# Fitting an antibody to the Helicobacter pylori COP-associated protein

A phenylalanine sits on a strand of the COP-associated protein from Helicobacter pylori, where loops from both chains of a designed antibody Fv meet it. Around it lies a surface rich in acidic side chains.

The target sequence: MKATFQVPSITCNHCVDKIEKFVGEIEGVSFIDVSVEKKSVVVEFDAPATQDLIKEALLDAGQEVV

The starting design: VH: QVQLQQSGPRLVRPSQTLSLTCAISGDSISSRLVAWSWIRQSPSRGLEWLGRTYYSSSWRNDYAVSVKSRITVNPDTSRNQFTLQLNSVTPEDTALYYCARISLSSRDENGYYWGQGTLVTVSS VL: QSALTQPASVSGSPGQSITISCTGTSSDVGSEYPVTWYQQHPDKAPKVLLYYDSYRASGVSSRFSGSKSGNTASLTISGLQAEDQADYHCSSRANRNTYVFGGGTKLTVL

The two are predicted to dock like this:
């Protein structure tokens, strides 16, 4: 499964490291692409990961998610 | 610094199993967001990604369609290494085989490390 | 499946600039997957030059630059030097958790 999250709060490379740490801890995540330019996070994942768990991890990383 | 050291036989007969080992230093095979991968190179096909193993709550594998029926990539956590097994080889499997550490994060500057390469010849 | 298309060879004179293209499909480069560029000298393993389309790996000269538009990524080498004579490969993630490589480009510095 592939999901794209709009994350307008991404402003610098320090955000990237934290996002990857929090999202990468979710079971079933197999690819993470954080774009500072596009203010987006693309995640590829399988069960048990879900879009809701990924969104929660982004919020826990201190990000706004639309 | 991460280093990958390959070992294994350099000559394999047709129909047998090609088996290679990649030892990891400077990192753990269980590190998150990294895939332990096998890639081969031949004059006719160039670089060809074969498959990978990675840890995400359990060990997971992905294989190229072209070899999926014949390939196995196994981690060995106790020795911090991973292996390639390619069954039923033919002379078309003659290639320079590389192991590689490839990050699952697109922005990881240090996401790519390659072993030294092992030239494997498949012939009688 | 989805092989990336590179020119088989390019050439240039010392001091000139050259560009190597890497064209994929909507399943790889065109899905906005980041492109990685490798330099490979004879009898050596590939070495990363650029990652994430245009970011230089540590120790890589600013003479190497990258760009991407649509299904095509480009590596530009400015101020060609004799040491730049090598094979150049591109790669991208593709669908179904796979990776694809270009066919490689042999650069000759004349």
């Amino acid at each position: 499964m592939k999901a794209t999250f709009q994350v307008p709060s991404i402003t610098c490379n320090h955000c990237v490291d934290k996002i990857e740490k929090f999202v990468g801890e979710i079971e079933g995540v197999s690819f993470i692409d954080v774009s500072v330019e596009k203010k987006s996070v693309v995640v590829e994942f399988d069960a048990p990961a879900t879009q809701d768990l990924i969104k929660e991890a982004l919020l826990d990383a201190g990000q706004e998610v639309v | 610094q991460v280093q990958l050291q390959q070992s294994g036989p350099r000559l394999v007969r047709p129909s047998q199993t090609l088996s290679l080992t990649c030892a990891i230093s400077g990192d753990s095979i269980s590190s998150r967001l990294v895939a332990w991968s096998w890639i081969r190179q031949s004059p006719s096909r160039g670089l060809e990604w074969l498959g990978r193993t990675y840890y995400s709550s359990s060990w997971r594998n992905d294989y190229a369609v072209s070899v999926k029926s014949r390939i196995t990539v196994n981690p060995d956590t106790s020795r911090n290494q991973f292996t390639l097994q390619l069954n039923s080889v033919t002379p078309e499997d003659t290639a320079l085989y590389y192991c590689a550490r490839i990050s699952l994060s697109s922005r990881d500057e240090n996401g790519y490390y390659w072993g030294q390469g092992t030239l494997v010849t498949v012939s009688s | 499946q989805s092989a990336l298309t590179q020119p088989a060879s390019v050439s240039g004179s010392p001091g000139q600039s050259i560009t190597i293209s890497c064209t994929g499909t909507s399943s790889d480069v065109g899905s906005e997957y980041p492109v990685t560029w490798y330099q490979q000298h004879p009898d050596k393993a590939p070495k990363v030059l650029l990652y994430y389309d245009s970011y230089r790996a540590s120790g890589v000269s600013s003479r190497f630059s990258g760009s991407k538009s649509g299904n095509t990524a480009s590596l530009t080498i400015s101020g060609l030097q004799a040491e730049d004579q090598a094979d150049y490969h591109c790669s991208s993630r593709a669908n179904r958790n796979t990776y694809v490589f270009g066919g490689g480009t042999k650069l000759t510095v004349l």

Every structure and binding effect here is computed, not measured. Numbering runs sequentially along each chain rather than following an antibody scheme.

The phenylalanine is target F31. In the starting model, heavy-chain CDR-H3 forms backbone hydrogen bonds with its neighbor I32, while the light chain reaches target D33, K38 and E44. Each round is compared with the current lead, initially this design.

## Round 1: heavy-chain Y54G/R107V

Q: Is heavy-chain Y54G/R107V a gain-of-affinity change?

A: No, it reduces predicted affinity. Heavy-chain Y54 rests against target S30, while R107 hydrogen-bonds to target N13 and lies along V16 and V34. The variant cannot be placed reliably, but the shorter side chains probably give up those contacts.

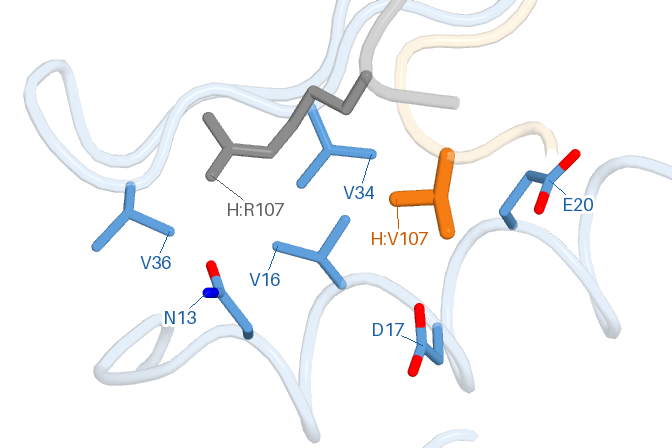
Heavy-chain R107V, with the old side chain gray, the new one orange, and target residues including N13, V16 and V34 blue. Dashes in these pictures mark polar contacts in a single prediction; the discussion ignores those that don't recur across predictions.

## Round 2: heavy-chain R32G/S57T, light-chain E32D

Q: Does this trio improve binding, or is it a liability?

A: It's a predicted liability. In the lead, heavy-chain R32 and light-chain E32 form salt bridges with target E25 and K38 respectively, and heavy-chain S57 touches target E27. Removing one charge and shortening the other's reach may hurt, though no dependable structure confirms it.

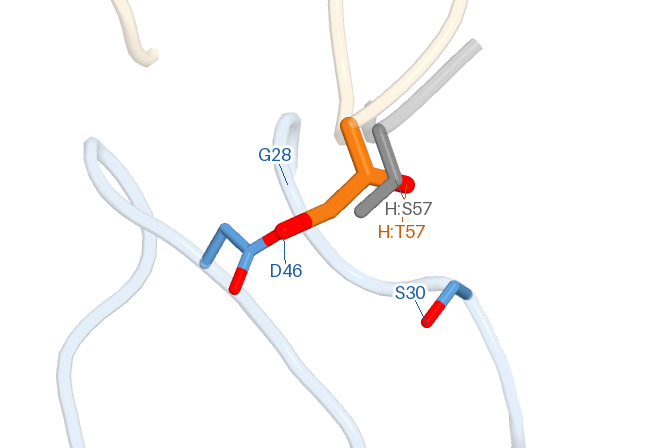
Heavy-chain S57T near target G28, S30 and D46, with the old binder overlaid on the new pose.

## Round 3: heavy-chain R60K/L104G

Q: Does heavy-chain R60K/L104G make the antibody a weaker binder?

A: No, a stronger one by prediction, and it becomes the current lead. Heavy-chain K60 makes a salt bridge with target D46, which arginine only grazed. Heavy-chain G104 loses leucine's contact with target S30 but keeps the backbone bond to I32.

Nearby, heavy-chain L33 gains contact with target V29 and S30, and heavy-chain S57 bonds to the backbone of target A47. Removing the leucine may let the loops settle closer, although either substitution could supply the gain.

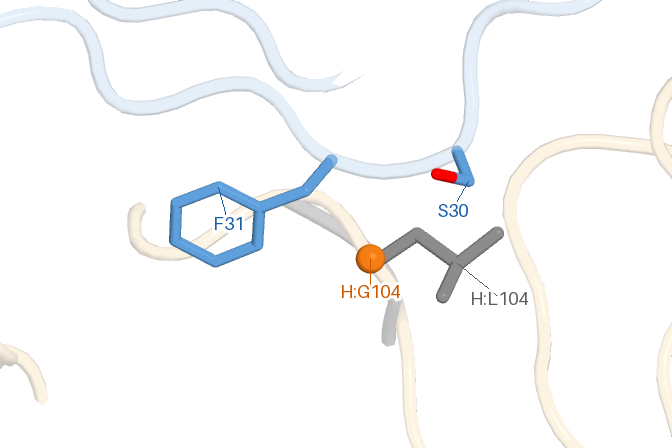
Heavy-chain L104G beside target S30 and F31.

## Round 4: heavy-chain R107Q, light-chain Y52D

Q: Does this pair raise, lower or preserve binding?

A: It sharply lowers predicted binding. In the lead, heavy-chain R107 pairs with target E37, and light-chain Y52 hydrogen-bonds to target D33. The new geometry is uncertain, but losing a positive charge and adding a negative one plausibly suits this acidic patch poorly.

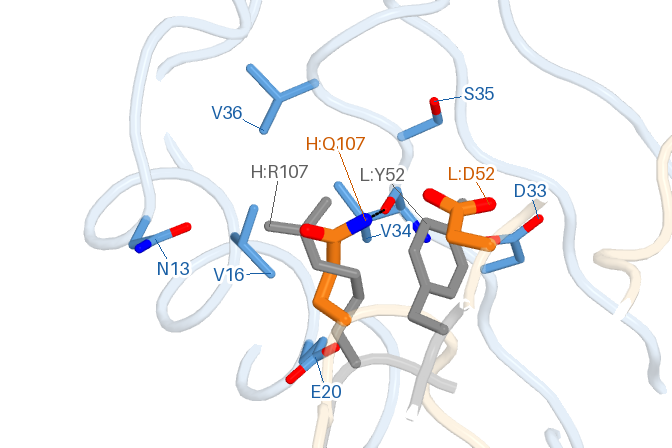
Heavy-chain R107Q and light-chain Y52D near target N13, V16, D33 and V34.

## Round 5: heavy-chain S56Y

Q: Is heavy-chain S56Y a gain-of-affinity substitution?

A: No, predicted affinity falls steeply. The serine sits against target G28, where a tyrosine ring probably has no room. No trustworthy complex emerges, so crowding remains an inference.

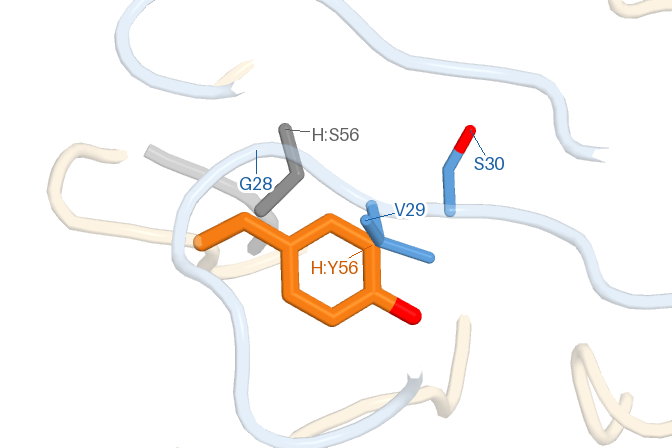
Heavy-chain S56Y beside target G28, V29 and S30.

## Round 6: heavy-chain S106F/R107V

Q: Does heavy-chain S106F/R107V improve binding, or is it a liability?

A: It's a major liability in the prediction. Heavy-chain S106 touches target F31 and hydrogen-bonds to D33. Phenylalanine lacks its hydroxyl, and valine cannot replace arginine's links to target N13 and E37. Either loss could matter, and the variant's placement is unresolved.

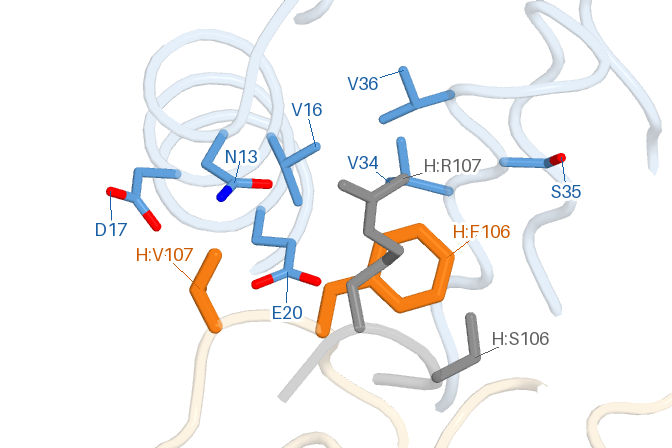
Heavy-chain S106F/R107V near target N13, V16 and V34, with the old binder overlaid on the new pose.

## Round 7: heavy-chain S56L, light-chain Y33M/Y52R

Q: Do these substitutions make a weaker binder?

A: Yes, predicted binding weakens. Light-chain R52 gains a salt bridge with target D33, but light-chain M33 loses tyrosine's hydrogen bond to target E44. Heavy-chain L56 still touches target G28, while heavy-chain L33 and Y54 lose their packing against target I32 and S30 respectively. The new contacts apparently fail to repay the losses.

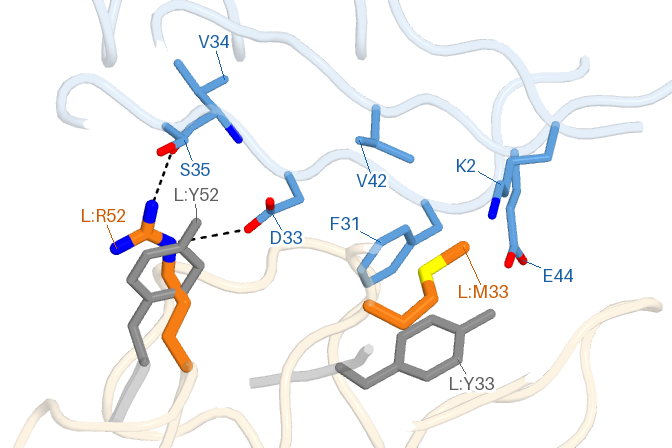
Light-chain Y33M/Y52R with target K2, F31, D33 and E44.

## Round 8: heavy-chain S57T/S58Y, light-chain G30L

Q: Is binding raised, lowered or preserved by this set?

A: It is predicted to be lowered. Heavy-chain T57 trades the backbone bond with target A47 for packing against E27 and P48, and the other new residues make no lasting contact. Heavy-chain R107 also lets go of target N13 and V16, which may contribute.

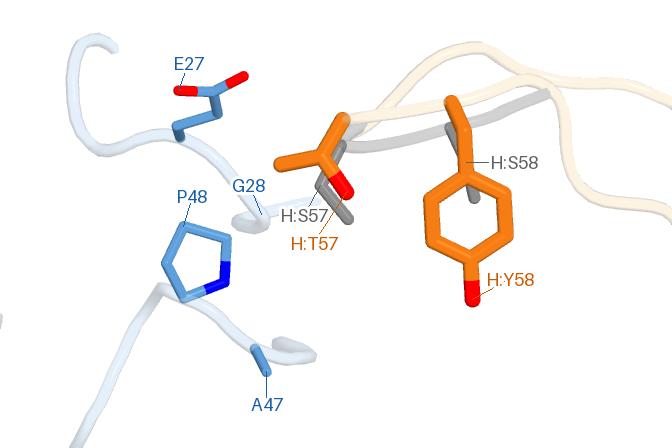
Heavy-chain S57T/S58Y near target E27, A47 and P48.

## Round 9: heavy-chain S56A/S105T, light-chain A94L

Q: Is this a gain-of-affinity combination?

A: Yes, predicted affinity improves, and all three substitutions carry forward. Heavy-chain T105 exchanges serine's hydrogen bond to target E20 for packing against E20 and I32, plausibly helped by its extra methyl group. Heavy-chain A56 stays against target G28, and light-chain L94 has no steady target partner. Their individual effects cannot be separated.

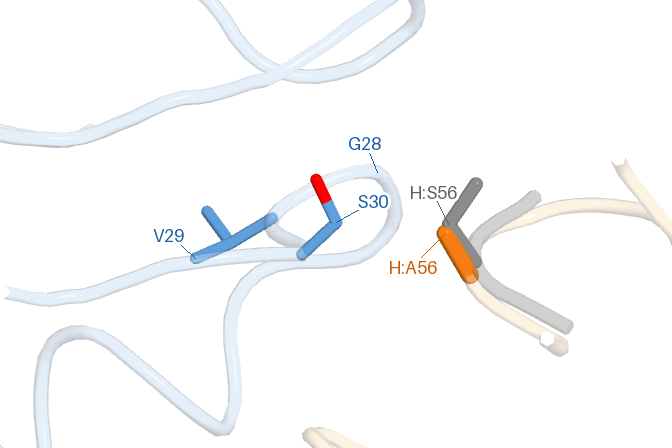
Heavy-chain S56A beside target G28, V29 and S30.

## Round 10: heavy-chain R32K, light-chain G30L

Q: Does this pair improve binding, or is it a liability?

A: It improves modelled binding and becomes the current lead. Heavy-chain R32 by now only brushes the target, whereas lysine hydrogen-bonds to the backbone of target E25, at a helix end. That may outweigh the lost salt bridge between heavy-chain K60 and target D46. Light-chain L30 makes no stable contact but could act indirectly.

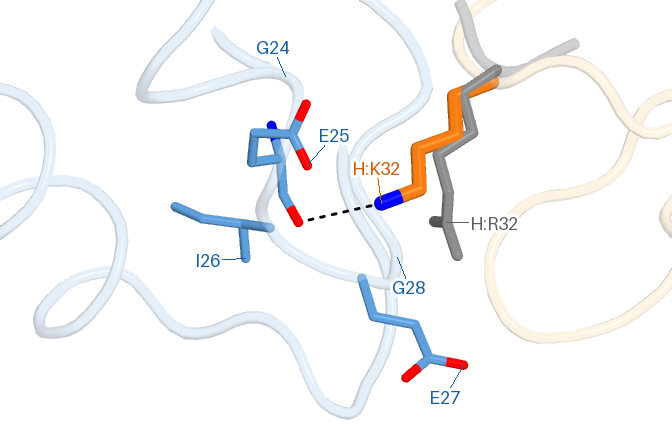
Heavy-chain R32K near target G24, E25 and E27.

## Round 11: heavy-chain S57T, light-chain E32D/R96N

Q: Does this trio make the antibody a weaker binder?

A: Yes, weaker by prediction. Light-chain E32 and R96 form salt bridges with target K2 and D46 respectively, and their shorter replacements lose both. Heavy-chain T57 keeps serine's contacts this time, so the light-chain losses look the likelier cause.

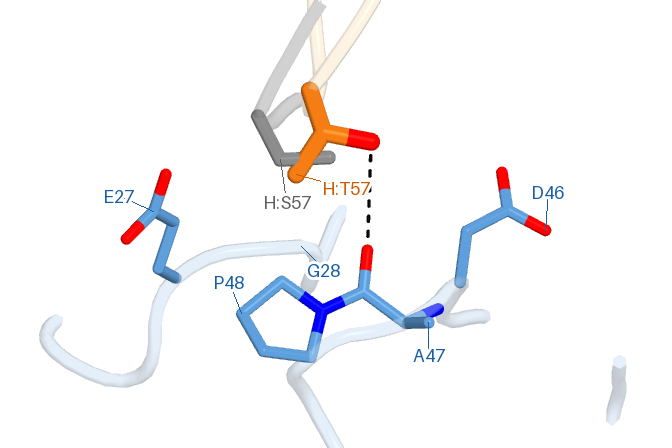
Heavy-chain S57T near target E27, A47 and P48.

## Round 12: light-chain S31D/R96G

Q: Does light-chain S31D/R96G raise, lower or preserve binding?

A: It lowers computed binding. Light-chain D31 adds a hydrogen bond from its backbone to target K38, but glycine surrenders arginine's packing against target E44 and salt bridge to D46. Heavy-chain K60 picks up that bridge, apparently without making up the difference.

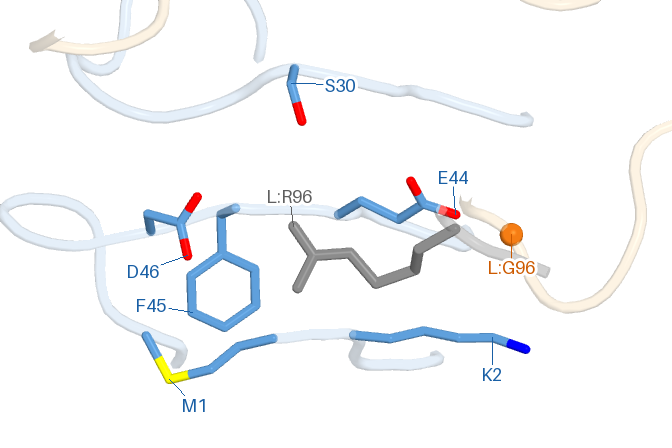
Light-chain R96G near target E44, F45 and D46.

## Round 13: heavy-chain L33S/S57D, light-chain R96M

Q: Do these substitutions bring a gain of affinity?

A: No, they greatly reduce predicted affinity. Heavy-chain L33 covers target G24, V29, S30 and I32, a patch serine is probably too small and polar to fill. The other substitutions add negative charge near target E27 and remove positive charge near D46. With no reliable structure, all three remain suspects.

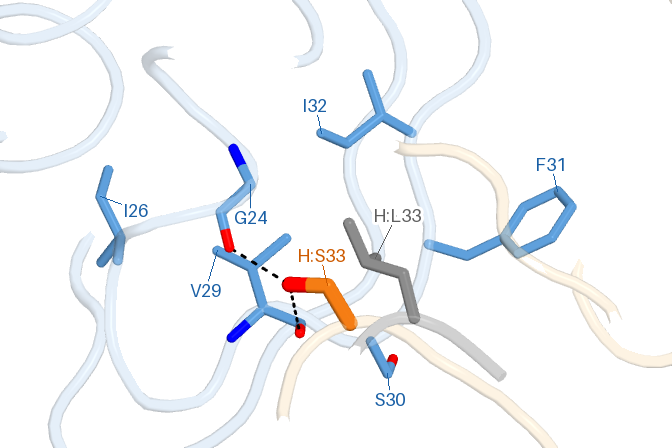
Heavy-chain L33S among target G24, V29, S30 and I32.

## Round 14: light-chain R93K

Q: Does light-chain R93K improve binding, or is it a liability?

A: It slightly improves predicted binding and joins the current lead. Like arginine, lysine lies against target F31 and pairs with E44, so local contacts don't explain the difference. Elsewhere, heavy-chain K60 regains its salt bridge with target D46.

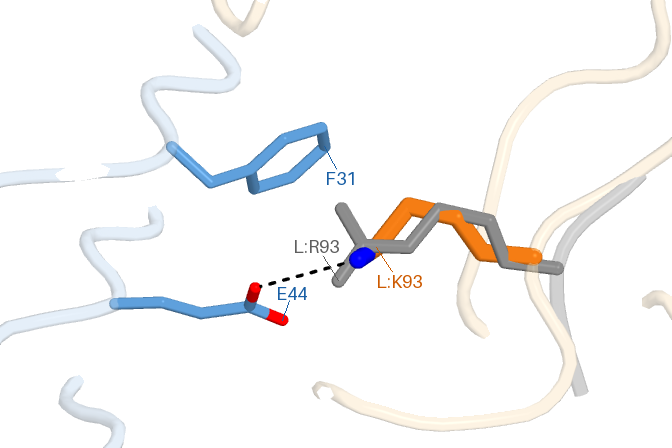
Light-chain R93K beside target F31 and E44.

## Round 15: heavy-chain G104L/S106N

Q: Does heavy-chain G104L/S106N make a weaker binder?

A: Yes, far weaker in the model. The backbone bonds to target I32 survive, but asparagine loses serine's hydrogen bond to target D33. As leucine returns to target S30, heavy-chain L33 loses contact with target V29 and S30. This mirrors round 3 and suggests that the two leucines compete for space.

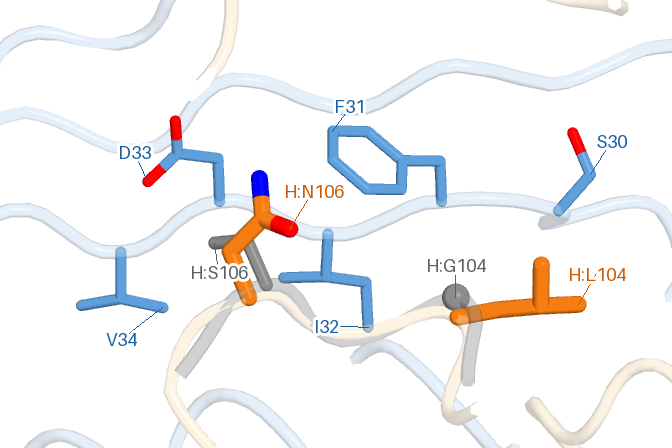
Heavy-chain G104L/S106N along target S30, F31, I32 and D33.

## Round 16: heavy-chain G104R, light-chain P34G

Q: Does this pair raise, lower or preserve binding?

A: It lowers expected binding severely. Arginine may crowd the spot where heavy-chain G104 bonds to target I32. Light-chain P34 hardly reaches target D33, but replacing it with glycine could loosen its loop. The modelled complex is too uncertain to check either idea.

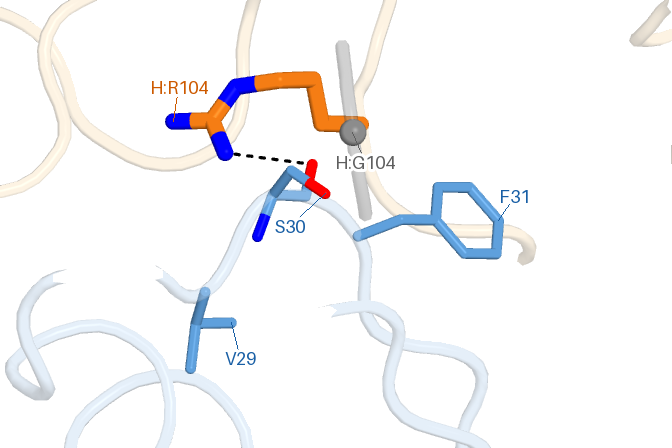
Heavy-chain G104R near target V29, S30 and F31.

## Round 17: heavy-chain S57K

Q: Is heavy-chain S57K a gain-of-affinity substitution?

A: No, it reduces predicted affinity. Lysine touches target E27 and P48 but forms no salt bridge, and the hydrogen bond to the backbone of target A47 disappears. A compact fit seems to matter more here than complementary charge.

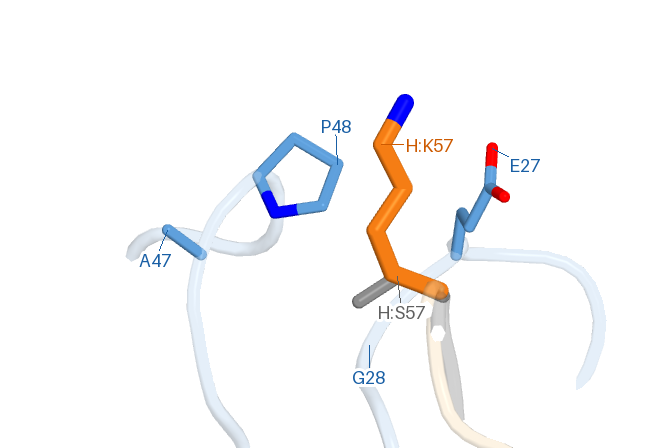
Heavy-chain S57K near target E27, A47 and P48.

## The resulting design

The best design is the lead from round 14: VH: QVQLQQSGPRLVRPSQTLSLTCAISGDSISSKLVAWSWIRQSPSRGLEWLGRTYYASSWKNDYAVSVKSRITVNPDTSRNQFTLQLNSVTPEDTALYYCARISGTSRDENGYYWGQGTLVTVSS VL: QSALTQPASVSGSPGQSITISCTGTSSDVLSEYPVTWYQQHPDKAPKVLLYYDSYRASGVSSRFSGSKSGNTASLTISGLQAEDQADYHCSSKLNRNTYVFGGGTKLTVL

It carries heavy-chain R32K/S56A/R60K/L104G/S105T and light-chain G30L/R93K/A94L. Its predicted binding is far better than the starting design's, and its interface is modelled with confidence.

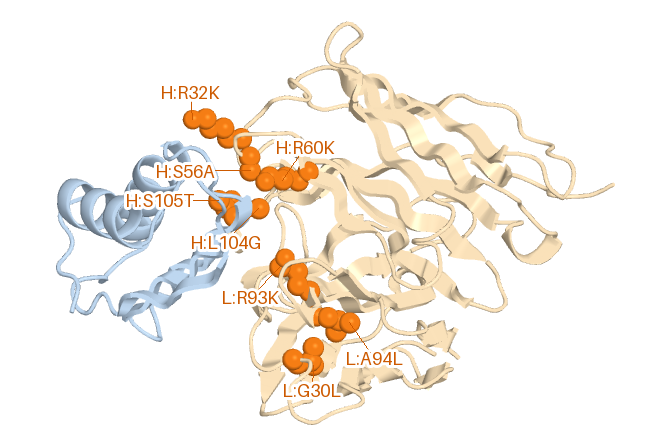
The final complex, with the target pale blue, the binder pale orange and side chains that differ from the start as orange spheres.

## What this target wants

The predictions favor a heavy-chain CDR-H3 that lies backbone to backbone with target I32. That means glycine at 104, threonine packing at 105, serine at 106 bonding to target D33, and arginine at 107 reaching target N13 and E37. They also favor hydrophobic heavy-chain L33 against target V29, S30 and I32, a small residue at heavy-chain 56, and serine at 57.

Around this core, the preferred design meets acids with positive charges: heavy-chain K32 at target E25 and E27, heavy-chain K60 and light-chain R96 at target D46, and light-chain K93 at target E44. Light-chain Y33 and Y52 add hydrogen bonds to target E44 and D33, while light-chain Y33 and K93 cover target F31.

The predictions argue against bulk at heavy-chain 56, 104 and 106, against shortening heavy-chain R107 or light-chain R96, and against new acids facing the target's own. Only heavy-chain S56Y, heavy-chain S57K and light-chain R93K are tested alone, so the other preferences are inferred from combinations.